A binder for this site on the crossover junction endodeoxyribonuclease RuvC from Chloroflexota faces a mixed surface. Leucine, isoleucine and methionine side chains on the target's helices lie among charged and polar groups, with loops alongside. The binder must cover the nonpolar parts without stranding the polar ones, which give up their hydrogen bonds to water when buried. All structures and effects described here are model predictions, and none has been checked by experiment.

Target sequence: MRVLGVDPGTIKMGLGVVDSISGDLVTPYNGLITPKRRDSLEIRLAFLYEATTKVIKQILPDAIAIEEPFVSKNPRTAIAIGQAQSVIFIAGAQNDIPVFRYAPQEVKKSVTSYGGSSKEQVGEMVSLLLGGEDIPGSDDVTDALAVAICHINSHMLDDLIGNSKW

Starting design, a 90-residue minibinder: LSEEERLRVIVDLDRRRVTFRKGDHAVTLPFDEAIARRAERAVRNVPNRRDERGRYVFADPRAVLPMVQFFLGALPPEAKRQIRAVVAAR

Predicted starting complex, target first:
Amino acid sequence: MRVLGVDPGTIKMGLGVVDSISGDLVTPYNGLITPKRRDSLEIRLAFLYEATTKVIKQILPDAIAIEEPFVSKNPRTAIAIGQAQSVIFIAGAQNDIPVFRYAPQEVKKSVTSYGGSSKEQVGEMVSLLLGGEDIPGSDDVTDALAVAICHINSHMLDDLIGNSKW
Amino acid sequence: LSEEERLRVIVDLDRRRVTFRKGDHAVTLPFDEAIARRAERAVRNVPNRRDERGRYVFADPRAVLPMVQFFLGALPPEAKRQIRAVVAAR
């Protein structure tokens, strides 16, 4: 199973691809999409759509996993995240790739088994699961990889509980 | 499944061994010092309990899964096959 994880944003958007081969996790691609800050919102959204679509067509994921925003203290931040998410929904739909949404606590629980984990603990566990080397540079990429793992684990956890085949 | 029939992971950092157990099926696999240092970090990030021998026991399926994934990624191909055989056991 190949999952494209997305950490949405109109300023920076993290992308992380995770392949699962019978529970063995590898990351064939990760990257950061950074629209020009001086560009208008609509131009930045168009840039995000085009860049994401290129990745989808190159990677050919089975699913897209996106972190759903928790109700933010800052309404402008929540709106901006929702706008970036809509770009990903459209890109998925136009390429016939299903999009799945995960709450932040759900992502944390999936990676570390504890929803109260710190960002640092989640990031450390992502690195350990993906080969033990530090993932380059960006919390946005690490967060994208985490939500991709969360999607993979939602299928595999059902198998473990139900005693299904892996 | 009952808890005894579910997959458990038991990490012995002192002896550098990991056991995968599901009912009557089990395998114990060695790992080197480099993997042990990474396993020490992994056990700090995933809830567990200590047994009488000081081993780290993972029994909750939500905790078992990341530990299985960690050792599948860290161990050589023959060890991966043995882990998968226990995971798939009935």

In the starting complex, the binder's helix 1 lies against target E124, M125 and L128, and the following loop reaches target S113 and Y114. Helix 2 runs along the target helix bearing N153, M156, L157 and L160, while helix 3 meets target residues 21 to 24. Every substitution is in the binder, and each trial is compared with the baseline, the best design up to that point.

Trial 1 makes P61I/L65Q in helix 2. P61 rests against target I161, and L65 sits among target N153, M156, L157, L160 and W166. The predicted effect is strongly negative. I61 makes no lasting contact, and Q65 keeps only target N153, hydrogen bonding to its backbone. An amide is probably a poor replacement for leucine in such nonpolar surroundings, although the lost proline may also matter.

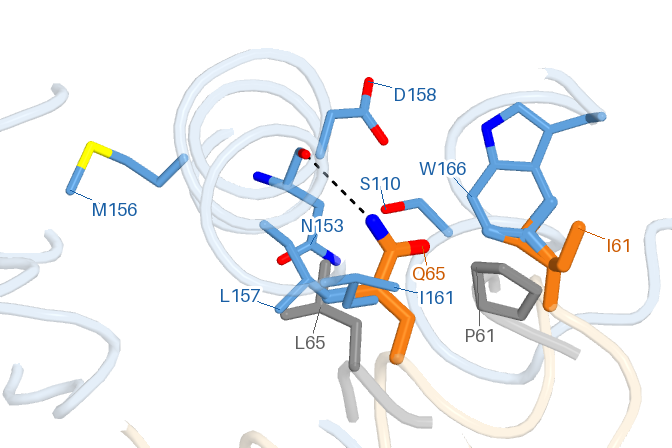
L65Q/P61I near target N153, M156, L157 and I161, with old side chains in gray, new ones in orange and target residues in blue. Each close-up shows one of several predicted models, with close polar atoms joined by dashes; the discussion ignores those that don't recur across predictions.

Trial 2, R62G/F70M, also alters helix 2. R62 contacts target L157 and lies near the like charge of target K109; F70 covers target L128. Predicted binding is sharply reduced. The variant has no reliable placement on the target, so its contacts cannot be read. Glycine may loosen the helix, and methionine lacks the ring's broad face.

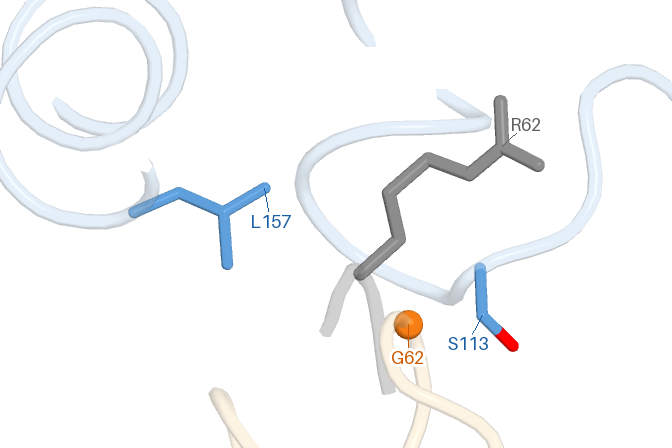
R62G with target S113 and L157.

Trial 3 combines A42W/R62Q. A42 in helix 1 touches target M125, and R62 leans on target L157. The pair is predicted to destabilize the complex severely, and no dependable binding geometry emerges. Tryptophan may be too large for the alanine's space, and any benefit from removing the charge near target K109 is not enough to compensate.

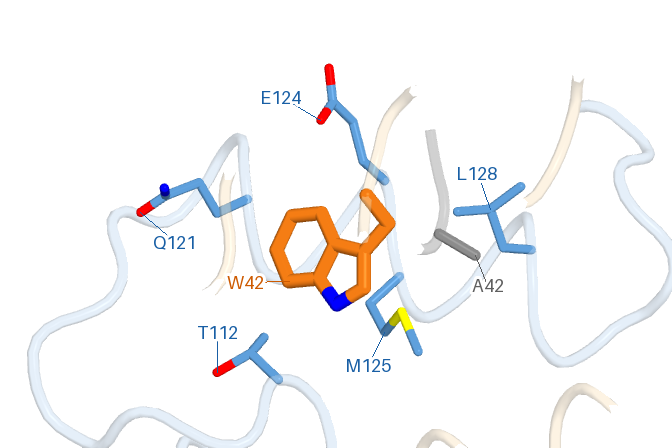
A42W with target E124, M125 and L128.

In trial 4, L1K/R41N replaces the terminal leucine, which touches target N163, and a helix 1 arginine that forms a salt bridge with target E124 and lies across target L128. The modelled interaction gets much weaker, leaving the binder's position uncertain. Asparagine is plausibly too short to span those target residues, but its effect is not separable from that of L1K.

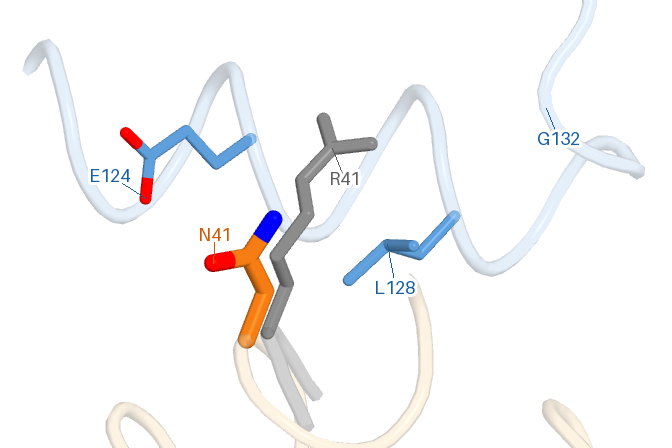
R41N with target E124, L128 and G132.

Trial 5 introduces V46Q/L72F. V46, in the loop after helix 1, contacts target M125, and L72 in helix 2 sits against target G23. The combination is predicted to be very harmful. With no trustworthy model of the complex, the cause stays open: a polar group beside the methionine and extra bulk beside the glycine are both candidates.

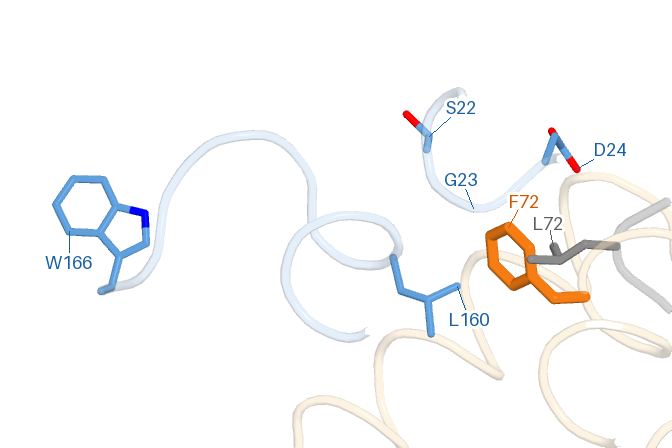
L72F with target S22, G23, D24 and L160.

Trial 6 makes A63G/R90Y. A63 in helix 2 only grazes target S113, as the terminal R90 does target N163. Predicted binding falls steeply. G63 gains a backbone hydrogen bond to target S113 and Y90 finds no regular partner, while binder R41 loses packing against target E124 and binder R62 leaves target L157. Glycine's low helix propensity could explain these wider shifts.

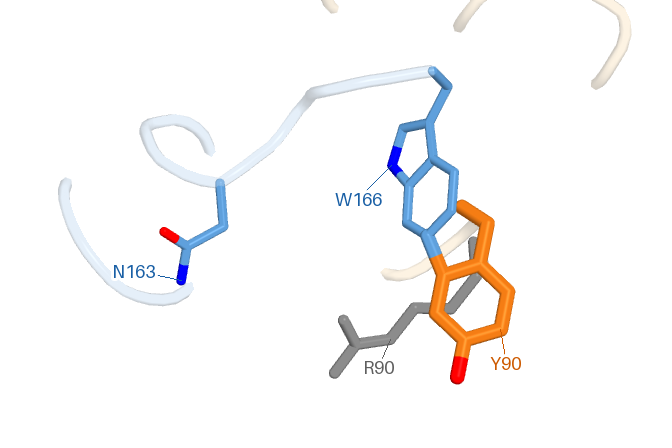
R90Y with target N163 and W166.

Trial 7 pairs A42M/R84A. A42 touches target M125, and R84 in helix 3 rests on target S22 and hydrogen bonds to the backbone of target I21 and S22. A large negative effect is predicted, and the binder cannot be positioned with confidence. Alanine cannot supply the arginine's hydrogen bonds, and methionine, like tryptophan earlier, may crowd position 42.

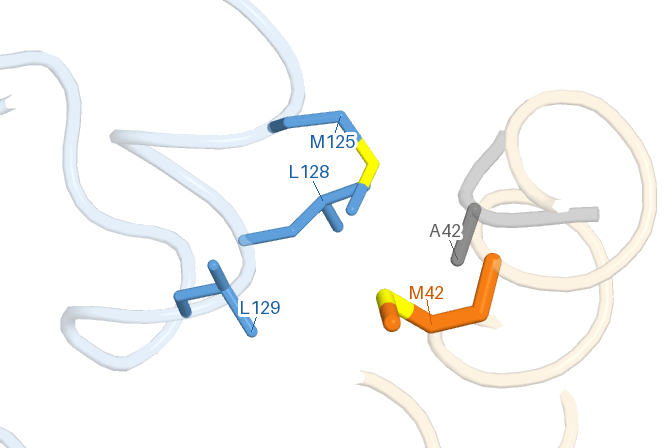
A42M with target M125, L128 and L129.

Trial 8, R41K/N45W, changes two helix 1 residues facing target E124: R41 forms the salt bridge and touches target L128, and N45 contributes a hydrogen bond. The modelled interaction gets weaker. K41 retains only target L128. W45 lies against target Q121 and E124 and still hydrogen bonds to the glutamate, but binder A42 loses target M125, suggesting that the indole props the helix away.

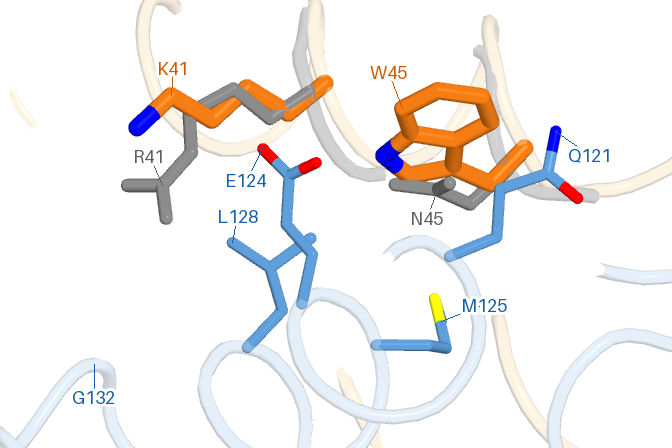
N45W/R41K with target Q121, E124, M125 and L128.

Trial 9 makes N45S/P47K. N45 hydrogen bonds to target E124, and the loop residue P47 lies against target S113 and Y114. Predicted binding is improved, and both substitutions enter the baseline. S45 now touches target M125, K47 keeps target Y114 and adds a backbone hydrogen bond to target S113, and binder R62 gains contact with target K109. The small serine may let the helix settle closer, while replacing proline frees the loop and provides a backbone NH. Either could account for the gain.

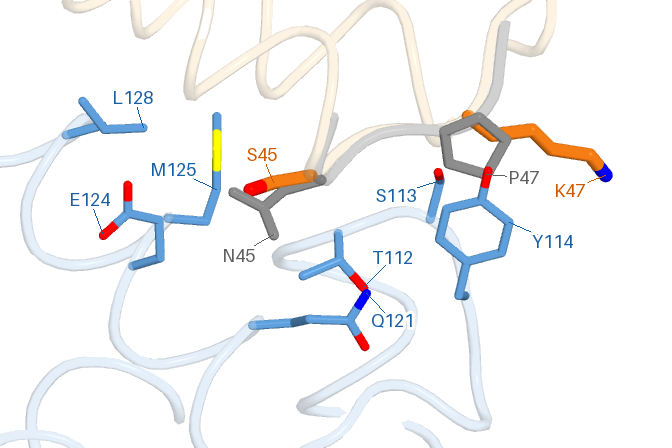
N45S/P47K with target S113, Y114, E124 and M125.

Trial 10 applies K47I/F70E. K47 engages target S113 and Y114, and F70 covers target L128. These substitutions are predicted to destabilize the complex greatly, and no convincing bound arrangement results. Burying a carboxylate against leucine is likely to be costly, and a β-branched isoleucine may also constrain the loop.

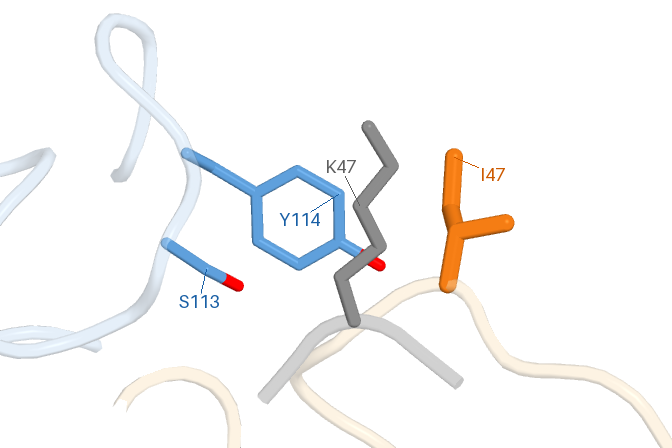
K47I with target S113 and Y114, the variant being superimposed on the baseline's pose.

In trial 11, R41H/R84A replaces the arginine paired with target E124 and the one bonded to the backbone of target I21 and S22. Predicted binding is greatly reduced. H41 still touches target E124 and L128, with a hydrogen bond in place of the salt bridge, whereas A84 disengages. Since helix 1 keeps its partners, the lost helix 3 anchor seems the likelier cause.

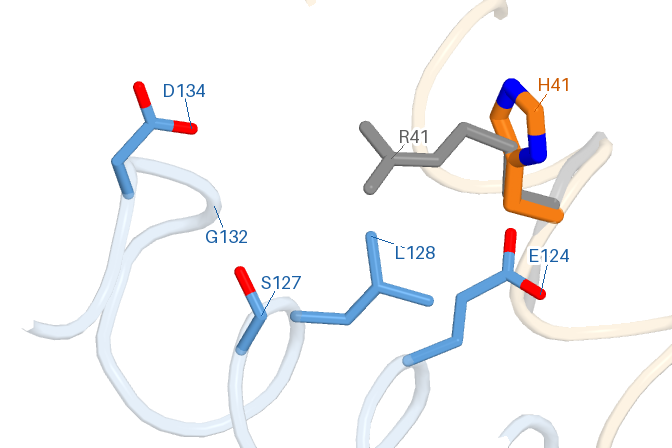
R41H with target E124, S127 and L128.

Trial 12 makes R6M/L72F. The loop residue R6 brushes target I161, and L72 contacts target G23. The predicted effect is markedly negative. M6 holds no contact, while F72 spreads over target S22, G23 and L160. Meanwhile binder P61, L65 and R84 lose packing against target I161, L160 and S22, respectively. The ring appears to win its contacts by displacing its neighbors.

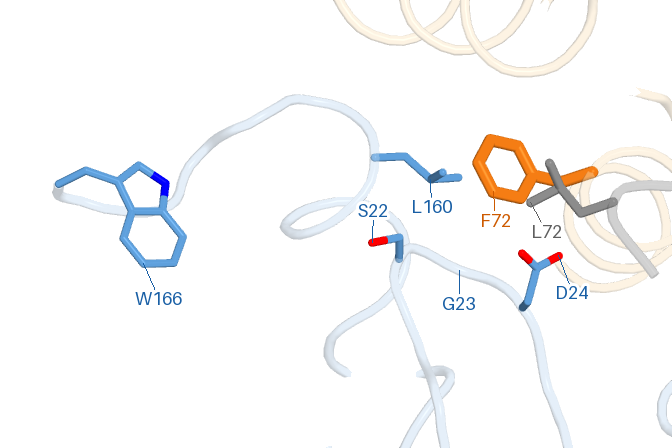
L72F with target S22, G23 and L160.

Trial 13 exchanges basic residues with R41K/K47R. R41 contacts target E124 and L128, and K47 contacts target S113 and Y114. The exchange is predicted to be harmless, though it offers no clear gain and is not retained. R47 reproduces the lysine's interactions, as expected for a bond made through the backbone. K41 touches target E124 without a salt bridge, which suggests that this bridge is dispensable here and that N45W was the greater liability in trial 8.

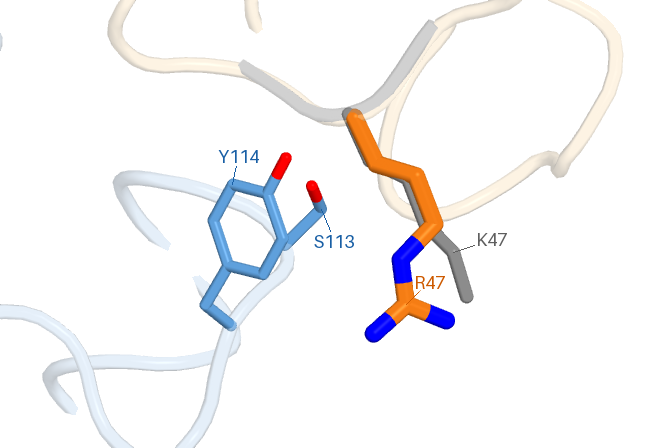
K47R with target S113 and Y114.

Trial 14 introduces S45H/L65S. S45 touches target M125, and L65 nestles against target N153, M156 and L160. The modelled interaction weakens. H45 reaches target Q121, E124 and M125, but S65 loses hold of the target, and the backbone bond of binder K47 shifts from target S113 to T112. The result fits both a need for nonpolar bulk at 65 and limited room at 45.

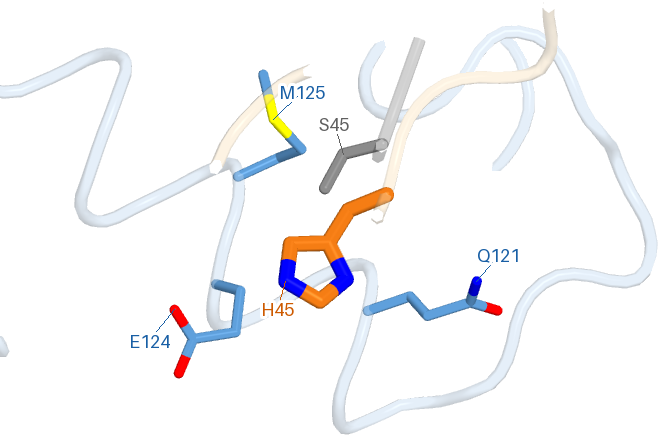
S45H with target Q121, E124 and M125.

Trial 15 makes D24G/P66L. Binder D24 lies in a loop with no persistent target contact, and P66 in helix 2 only skims target S110, V111, M125 and L129. The pair is predicted to stabilize the complex, and both substitutions are carried forward. G24 stays out of contact, while L66 fits against target V111, T112 and S113; binder A42 loses target M125. Leucine probably fills underused space and may regularize the helix, although an indirect contribution from D24G cannot be excluded.

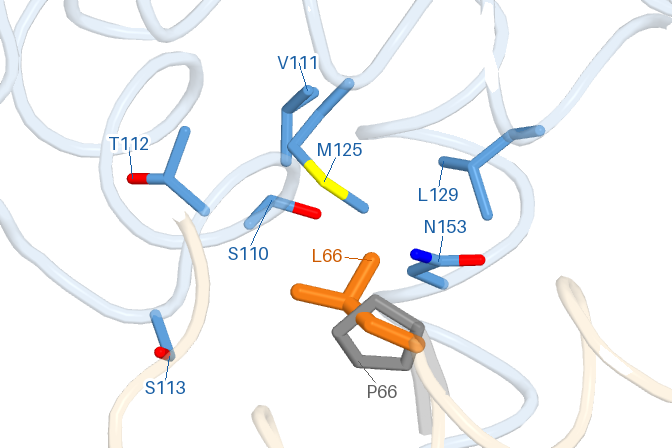
P66L with target V111, T112, S113, M125 and L129.

Trial 16 combines F70M/V87T. F70 covers target L128, and V87 in helix 3 lightly touches target L160. This is predicted to be harmful. M70 makes only glancing contact with target L128 and L129, and T87 makes none that persists. Both changes thin the nonpolar contact, with the loss of the ring probably mattering more.

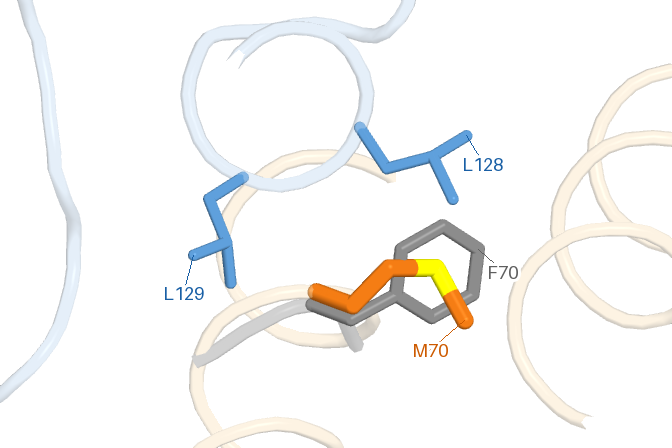
F70M with target L128 and L129.

Trial 17, Q69K/L72R, places two positive charges on helix 2. Q69 touches target G23 and L25 and hydrogen bonds to target N153, and L72 also touches target G23. The modelled interaction becomes far weaker. K69 contacts only target M156. R72 forms a salt bridge with target D24 and a hydrogen bond to the backbone of target S22, but binder R84 loses its hold on target I21 and S22. The two arginines may compete for the same loop, and the bond to target N153 is lost as well.

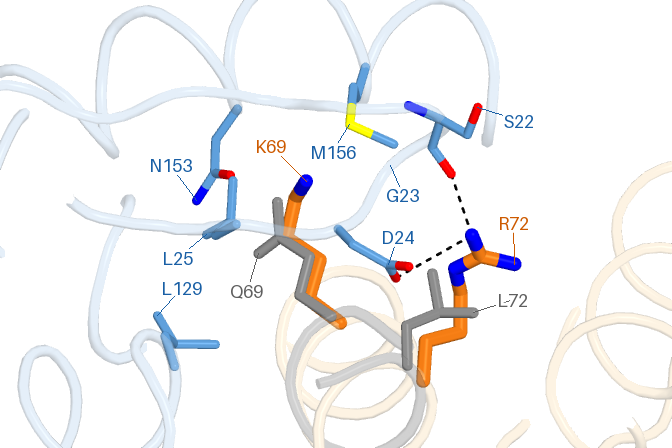
Q69K/L72R with target S22, G23, D24, N153 and M156.

Trial 18 makes K22V/L72F. Binder K22, in strand 2, has no consistent target contact in this baseline, and L72 sits against target G23. Predicted binding is reduced. V22 remains uninvolved, and F72 adds target L160, but binder R84 loses its hydrogen bond to target I21 and its packing against target S22. The recurrence of this disturbance points to the ring, although L72F is never tested alone.

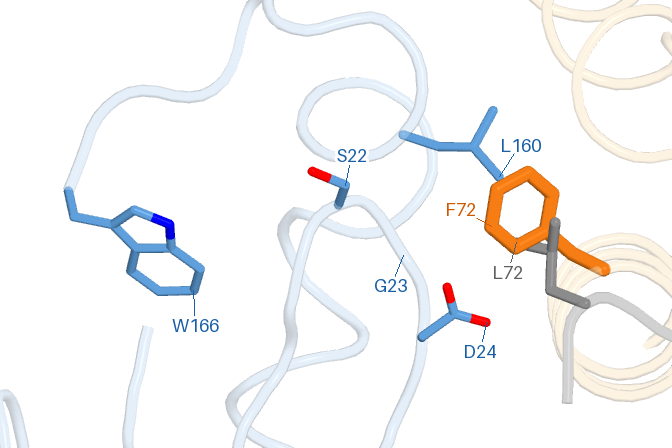
L72F with target G23, L160 and nearby S22.

The best design overall is that of trial 15, which carries D24G/N45S/P47K/P66L. Its interface is modelled with confidence, and its predicted binding is much improved over the starting design.

Final sequence: LSEEERLRVIVDLDRRRVTFRKGGHAVTLPFDEAIARRAERAVRSVKNRRDERGRYVFADPRAVLLMVQFFLGALPPEAKRQIRAVVAAR

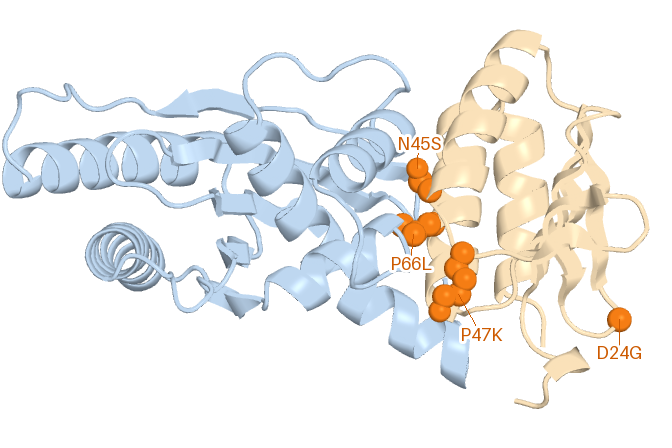
The final complex, with the target in pale blue, the binder in pale orange and the side chains that differ from the start as orange spheres.

Because the substitutions come in pairs, the preferences at single positions are inferences. The predictions favor a nonpolar core on helix 2: leucine at 65 against target M156, L157 and L160, leucine at 66 against target residues 111 to 113, and phenylalanine at 70 over target L128. Around it they favor Q69 bonded to target N153, a leucine rather than anything larger at 72, and R84 bonded to the backbone of target I21 and S22. Facing target E124 and M125, they favor arginine or lysine at 41 and small residues at 42 and 45. At 47, lysine or arginine serves, with the backbone bonding to target S113 and the residue resting on target Y114.

The predictions disfavor polar side chains at 65 and 70, glycine at 62 or 63, bulk at 42, 45 or 72, and truncation of R84. Added contacts are not in themselves predicted to help: a new ring contact or salt bridge repeatedly accompanies weaker modelled binding when the existing anchors are displaced.